User: Which surface of the CarD family transcriptional regulator from Caloramator does this minibinder cover?

Target: MFEIGDKVFVKNFGGGVITNIQEKNVNGIRKKYYEIKLVIDNICIYLPIDEKNKIRGVIERSKLEDCLKILKEFKGDLPNKCIDRYKLYKYTLEQTDPIEMAKLIKCMDVNFKRKKPSNFDKNNFEKILNTFCSEICLVLQRDFNETKKIILENLKS

Starting binder: SEREERIEEAVQKAFEPIFAVILAVYKVQLKLAASSGGVHEVQEAYDNTVISTLEALYPKARQ

Predicted starting complex, target first:
């Protein structure tokens, strides 16, 4: 169970901070909810405390170092069909694993420099990149935009 | 093949307004669900809508 002030990662929505725990009555059912302020767009969401598969604590610094190595060195290809790419994006965001996000970010960056992406693929790249960076900025205790800039520089090396 | 890829790109570009509408609806639904704990249900509906739209726009390659 998380406490107020804990740094968390929310499935599909990224890094955030627990700002409150409160009972809510939703559709006649009373449950305790986490109130979470997400890094992305400063949106507040509510999550039932019993949905444990939707939330985890932010990663350790040692895992961040592995992610940075992947952003620099990983080599891989994207599926050719748009639907197969989208399924990969969806799957990656559902796994909540920053290693897999880093691999996908690198693959997308390399592929989109070779061949201009559609707006659809650009928007999904931004979603995945922002989700990844939203956790990393909490780990580093740095500004989100500064963190995103650092991550993008790591793709270039 | 490169011809098939160019056709896919043209179709995807022509239908980008459809994906923009789907995304706009998703963002509204997400704001409404944020206070009630339903954001993951909205996400799943969005993902299913995108996949169904892509299935309709890009029929299976001939085999």
């Amino acid at each position: 169970m998380f406490e107020i002030g804990d740094k968390v990662f929310v499935k599909n929505f990224g890094g955030g901070v627990i700002t409150n725990i409160q009972e809510k009555n939703v559709n006649g059912i009373r449950k305790k909810y986490y109130e979470i302020k997400l890094v992305i767009d400063n949106i507040c969401i509510y999550l039932p405390i019993d949905e444990k598969n939707k939330i985890r604590g932010v990663i350790e610094r040692s895992k961040l170092e592995d992610c940075l190595k992947i952003l620099k060195e990983f080599k891989g290809d994207l599926p050719n069909k748009c639907i197969d790419r989208y399924k990969l994006y969806k799957y990656t965001l559902e796994q909540t694993d920053p290693i897999e996000m880093a691999k996908l970010i690198k693959c997308m960056d390399v592929n989109f420099k070779r061949k201009k992406p559609s707006n659809f693929d650009k928007n999904n790249f931004e979603k995945i990149l922002n989700t990844f960076c939203s956790e990393i900025c909490l780990v580093l205790q740095r500004d989100f935009n500064e963190t995103k800039k650092i991550i993008l520089e790591n793709l270039k090396s | 093949s490169e011809r098939e890829e160019r056709i896919e790109e043209a179709v995807q570009k022509a239908f980008e307004p459809i994906f923009a509408v789907i995304l706009a609806v998703y963002k509204v639904q997400l704001k409404l669900a944020a206070s009630s704990g339903g954001v993951h249900e909205v996400q799943e509906a969005y993902d299913n809508t995108v996949i169904s739209t892509l299935e309709a726009l890009y029929p299976k390659a001939r085999q």

Advisor: Two binder helices cover a strand patch around the target's F13 and I45 and a helical patch around its C82, I83, Y86 and F120. All structures and binding outcomes here are computed, not measured.

User: Does I51→E tighten or loosen the modelled complex?

Advisor: It loosens it. On helix 2, I51 rests against target Y86, K87 and K90. Glutamate touches I83 and Y86 and forms a salt bridge with K90, which apparently cannot replace the hydrophobic packing. The start remains the parent sequence, the one each change builds on.

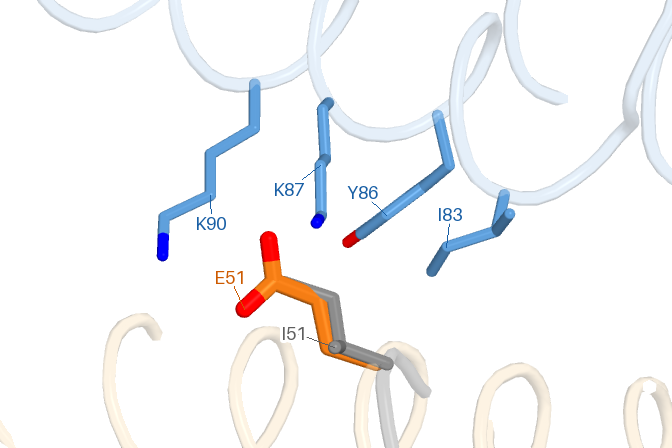
I51→E beside target I83, Y86, K87 and K90, with the old side chain gray, the new orange and target residues blue. Here and below, any dashes link polar atoms that lie close in one sampled model; some don't hold up in repeat predictions, and the text doesn't count them.

User: Does E5→Q/G37→K/Y46→F damage the interface?

Advisor: No, predicted binding benefits, and this design becomes the parent sequence. Binder position 5 loses its salt bridge to target K115, loop residue K37 meets target V26, and binder position 46 still only grazes target Y86. Binder F15 and E16 gain contacts with target F120 and S118, respectively. This design alone cannot show which change helps.

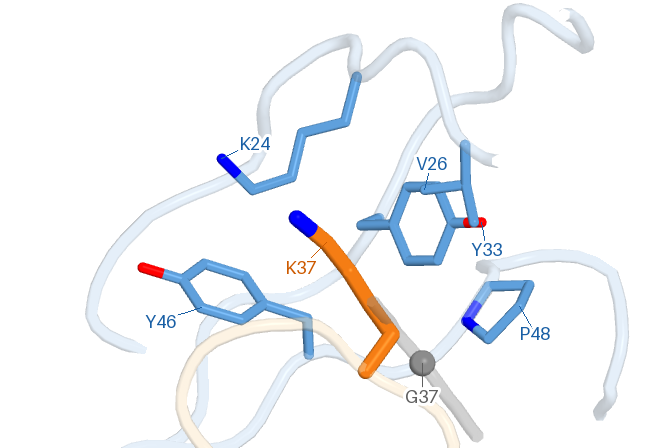
G37→K near target K24, V26, Y33, Y46 and P48.

User: Compared with the parent sequence, does L54→R improve binding?

Advisor: No, predicted binding declines sharply. On helix 2, L54 nestles against target C82 and I83, whereas the arginine design has no reliable placement. A long, charged side chain probably suits this nonpolar spot poorly.

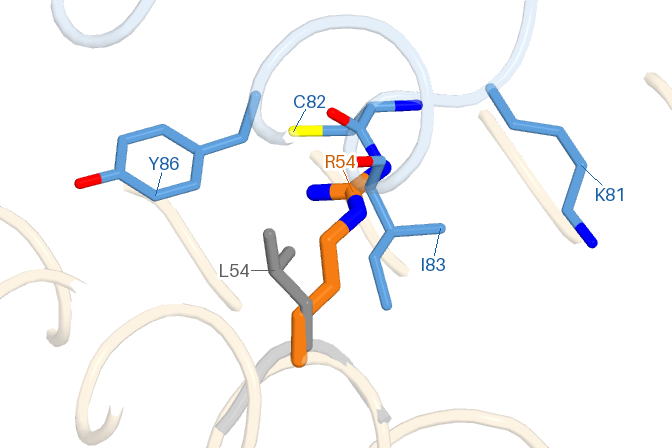
L54→R overlaid on the parent pose, near target C82, I83 and Y86.

User: Does H40→F tighten or loosen the complex?

Advisor: Neither; modelled binding is about the same, so histidine stays. On helix 2, H40 hydrogen-bonds to the target's K11 backbone and touches F13 and K54. Phenylalanine loses that bond but adds target V10 and L47, plausibly an even trade.

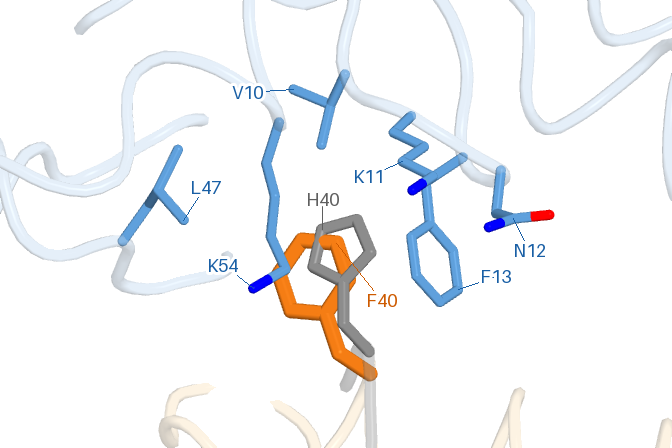
H40→F among target V10, K11, F13, L47 and K54.

User: Would E8→Q/L23→K/Q43→N harm the interface?

Advisor: Yes, predicted binding suffers badly. In the parent sequence, E8 hydrogen-bonds to the target's C82 backbone, L23 touches target N123, and Q43 lies against target N12 and F13. The new design has no dependable pose to show which change matters.

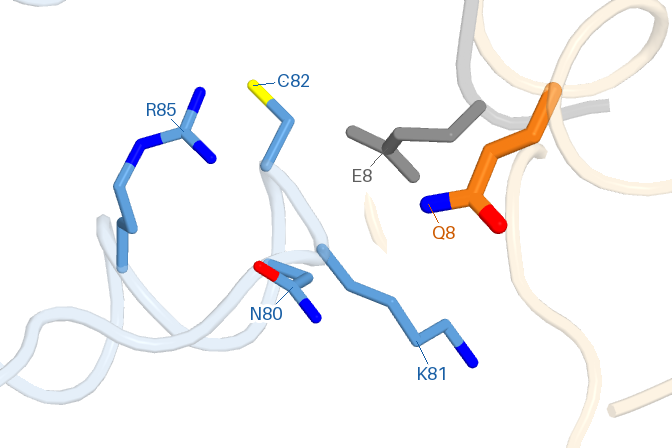
E8→Q overlaid on the parent pose, near target N80, K81 and C82.

User: Does F15→Y/L54→E/E55→G bind better than the parent sequence?

Advisor: No, computed binding falls steeply, and the binder's position becomes uncertain. Previously, F15 touches target C82 and F120, while L54 and E55 share target I83. Charge at 54 may hurt, and glycine may weaken helix 2, but these effects are not separated.

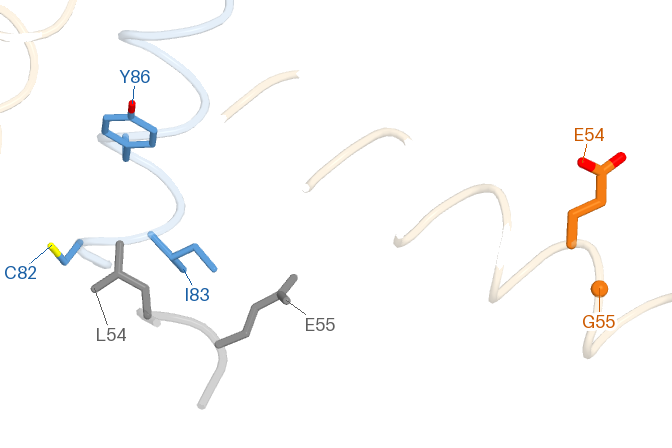
L54→E/E55→G overlaid on the parent pose, near target C82, I83 and Y86.

User: Is the complex tighter or looser with F15→I?

Advisor: Neither, in the model, so phenylalanine stays. This helix 1 position loses target C82 but keeps F120, suggesting that another hydrophobic side chain can serve.

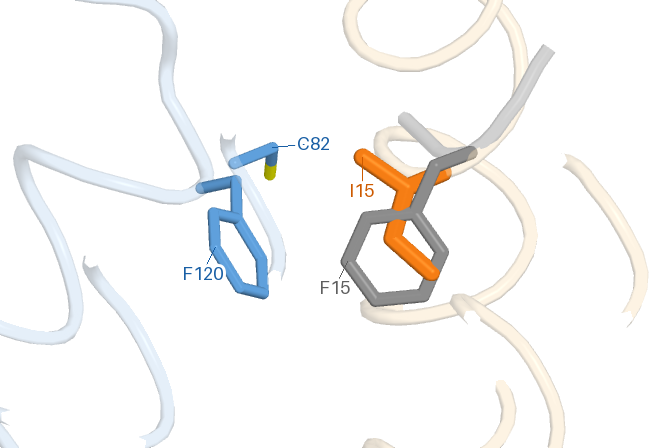
F15→I beside target C82 and F120.

User: Does L54→V damage the interface?

Advisor: Yes, binding is expected to suffer greatly, with no trustworthy pose. Valine is nonpolar but shorter and less comfortable in a helix, so covering target C82 and I83 probably takes leucine's reach and shape as well as its hydrophobicity.

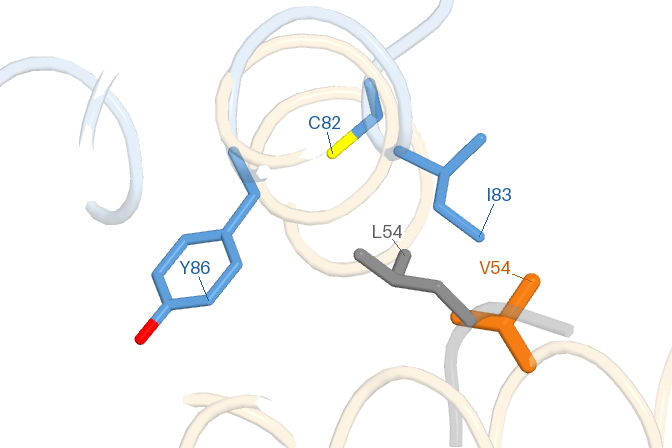
L54→V overlaid on the parent pose, near target C82, I83 and Y86.

User: Does E55→R improve on the parent sequence?

Advisor: No, predicted binding is far weaker. Both side chains touch target I83 from helix 2, but arginine brings positive charge near target K87, probably causing repulsion. Farther away, binder L30 and V39 lose their respective contacts with target F13 and I45.

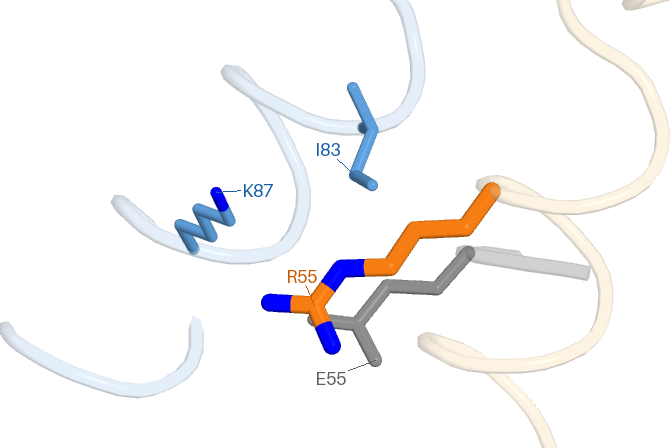
E55→R beside target I83 and K87.

User: Does F19→L/L23→M/A34→N tighten or loosen the complex?

Advisor: It greatly loosens the modelled complex. Along helix 1, position 19 keeps target F120, but both 19 and 23 lose target N123. N34 makes no lasting contact where alanine skims target residues 43 to 46. Thinner packing along this helix may explain the combined loss.

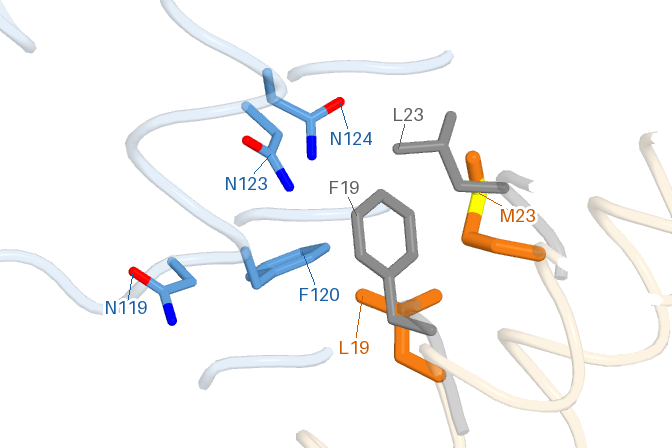
F19→L/L23→M near target N119, F120, N123 and N124.

User: Would K37→G harm the interface?

Advisor: No, predicted binding benefits, making this design the parent sequence. Restoring the loop's glycine gives up packing against target V26, while binder A34 and S35 gain hydrogen bonds from their backbones to target Y46 and K24, respectively. Glycine's flexibility may let the turn settle against these strands.

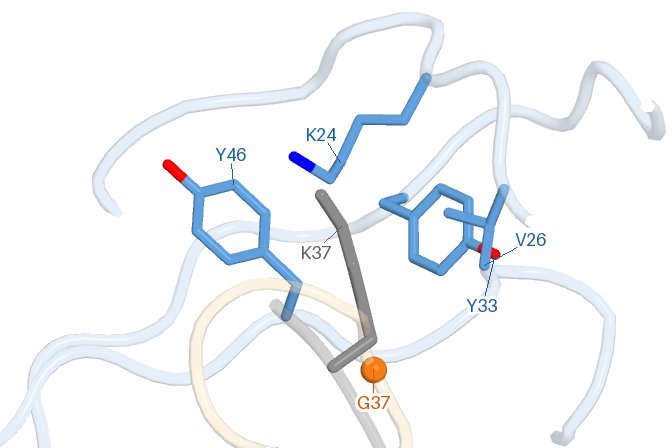
K37→G near target K24, V26, Y33 and Y46.

User: Against that parent sequence, does L23→Q/F46→L/D47→K improve binding?

Advisor: No, computed binding drops heavily, leaving no credible placement. Binder L23 and F46 only brush the target, whereas D47 hydrogen-bonds to target Y86 and lies against K90. Lysine might lose that bond and repel K90 despite the target's nearby E94, though its effect is not isolated.

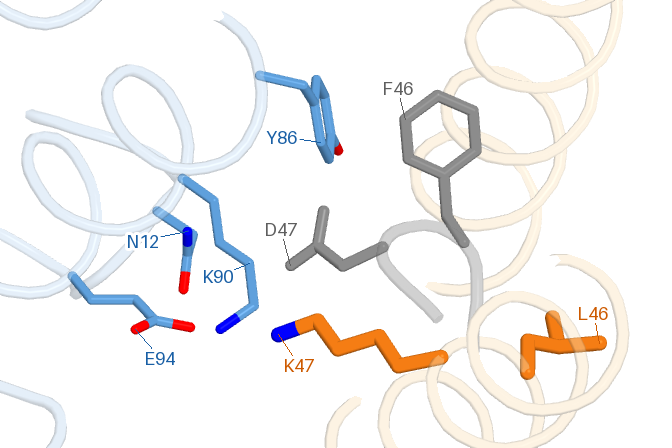
F46→L/D47→K overlaid on the parent pose, near target N12, Y86, K90 and E94.

User: Is the complex tighter or looser with E8→V/L30→T/L54→R?

Advisor: Much looser in the model, with no settled pose. Valine cannot reproduce E8's hydrogen bond to target C82, and threonine offers target F13 less nonpolar surface than L30 does. L54→R is already very damaging alone and may suffice here.

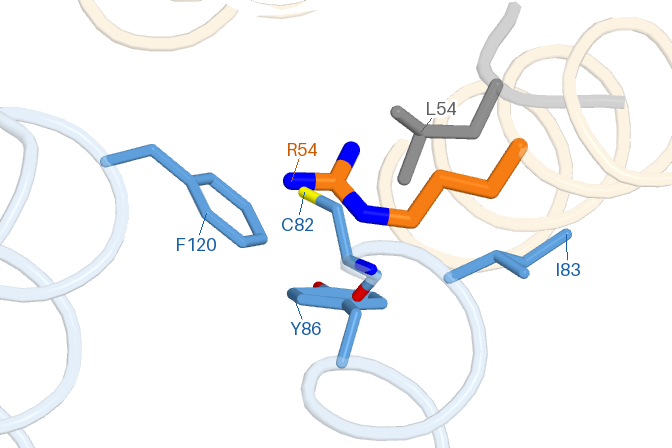
L54→R overlaid on the parent pose, near target C82, I83, Y86 and F120.

User: Does E8→R/Q12→D/V39→I damage the interface?

Advisor: Yes, predicted binding suffers severely. Binder R8 touches target N80 and K81 but lacks the bond to the C82 backbone, and position 12 leaves target S118. Binder I39 retains target F13 and I45, so the two helix 1 changes seem likelier causes.

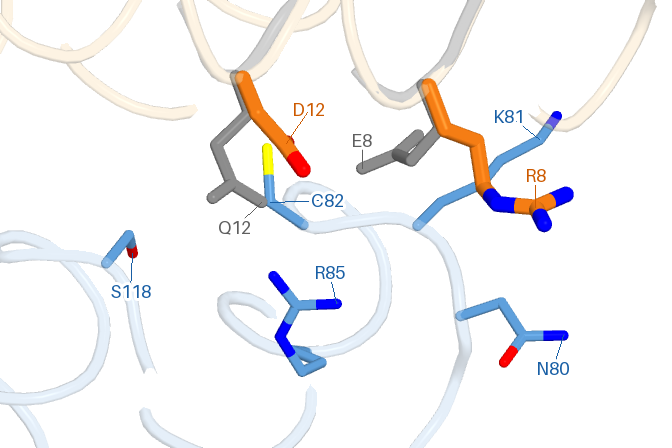
E8→R/Q12→D near target N80, K81, C82, R85 and S118.

User: Does F15→R/L23→I/V39→I bind better than the parent sequence?

Advisor: No, expected binding is far poorer, and the pose is unreliable. Arginine puts charge where F15 meets target F120, a plausible cost. Changing L23 near target N123, or V39 against target F13 and I45, may also contribute.

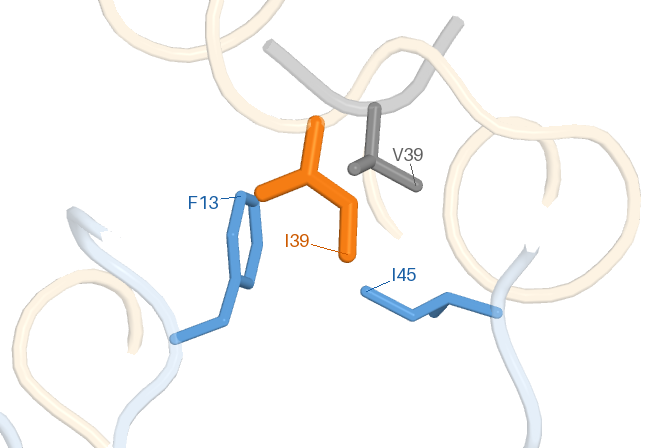
V39→I overlaid on the parent pose, beside target F13 and I45.

User: Does S36→N tighten or loosen the complex?

Advisor: Neither; modelled binding holds about level, and serine stays. At the end of helix 1, either side chain hardly reaches target V26 and Y33, which probably explains the tolerance.

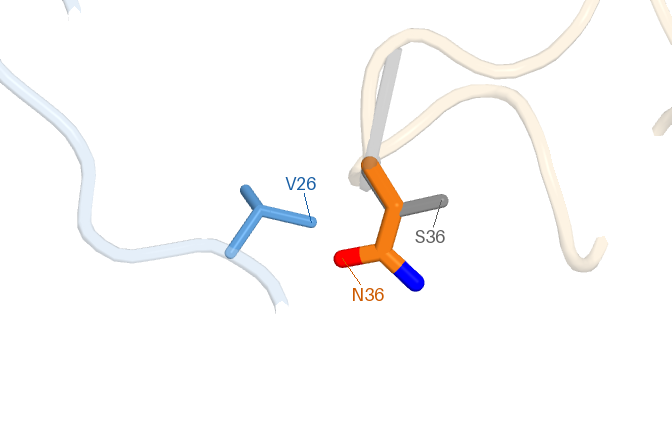
S36→N near target V26.

User: Which design is best overall?

Advisor: The predictions favor this one: SEREQRIEEAVQKAFEPIFAVILAVYKVQLKLAASSGGVHEVQEAFDNTVISTLEALYPKARQ

It carries E5→Q/Y46→F and is predicted to bind far better than the start. Since undoing G37→K helps, the gain belongs to this pair, although neither is tested alone. Neither new residue contacts the target firmly, so their direct contacts do not explain it.

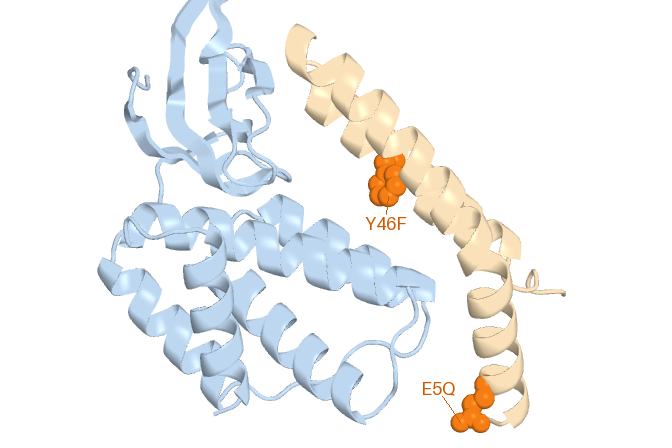
The whole final complex, with the target pale blue, the binder pale orange and the E5→Q/Y46→F side chains as orange spheres.

User: What does this target want from a binder?

Advisor: On the helical patch, the predictions favor leucine at binder position 54 against target C82 and I83, hydrophobic isoleucine at 51 against target Y86, and glutamate over arginine at 55 near target K87. Target F120 is covered by binder F19 and by a hydrophobic residue at 15, either phenylalanine or isoleucine.

On the strand patch, they favor glycine at binder position 37 and accept histidine or phenylalanine at 40. Nonpolar L30 and V39 against target F13 seem worth keeping, as do the hydrogen-bonding carboxylates of binder E8 and D47, though these, like F19, are only changed in combinations. The clearest things to avoid are a charged or shorter side chain at binder position 54, negative charge at 51 and positive charge at 55.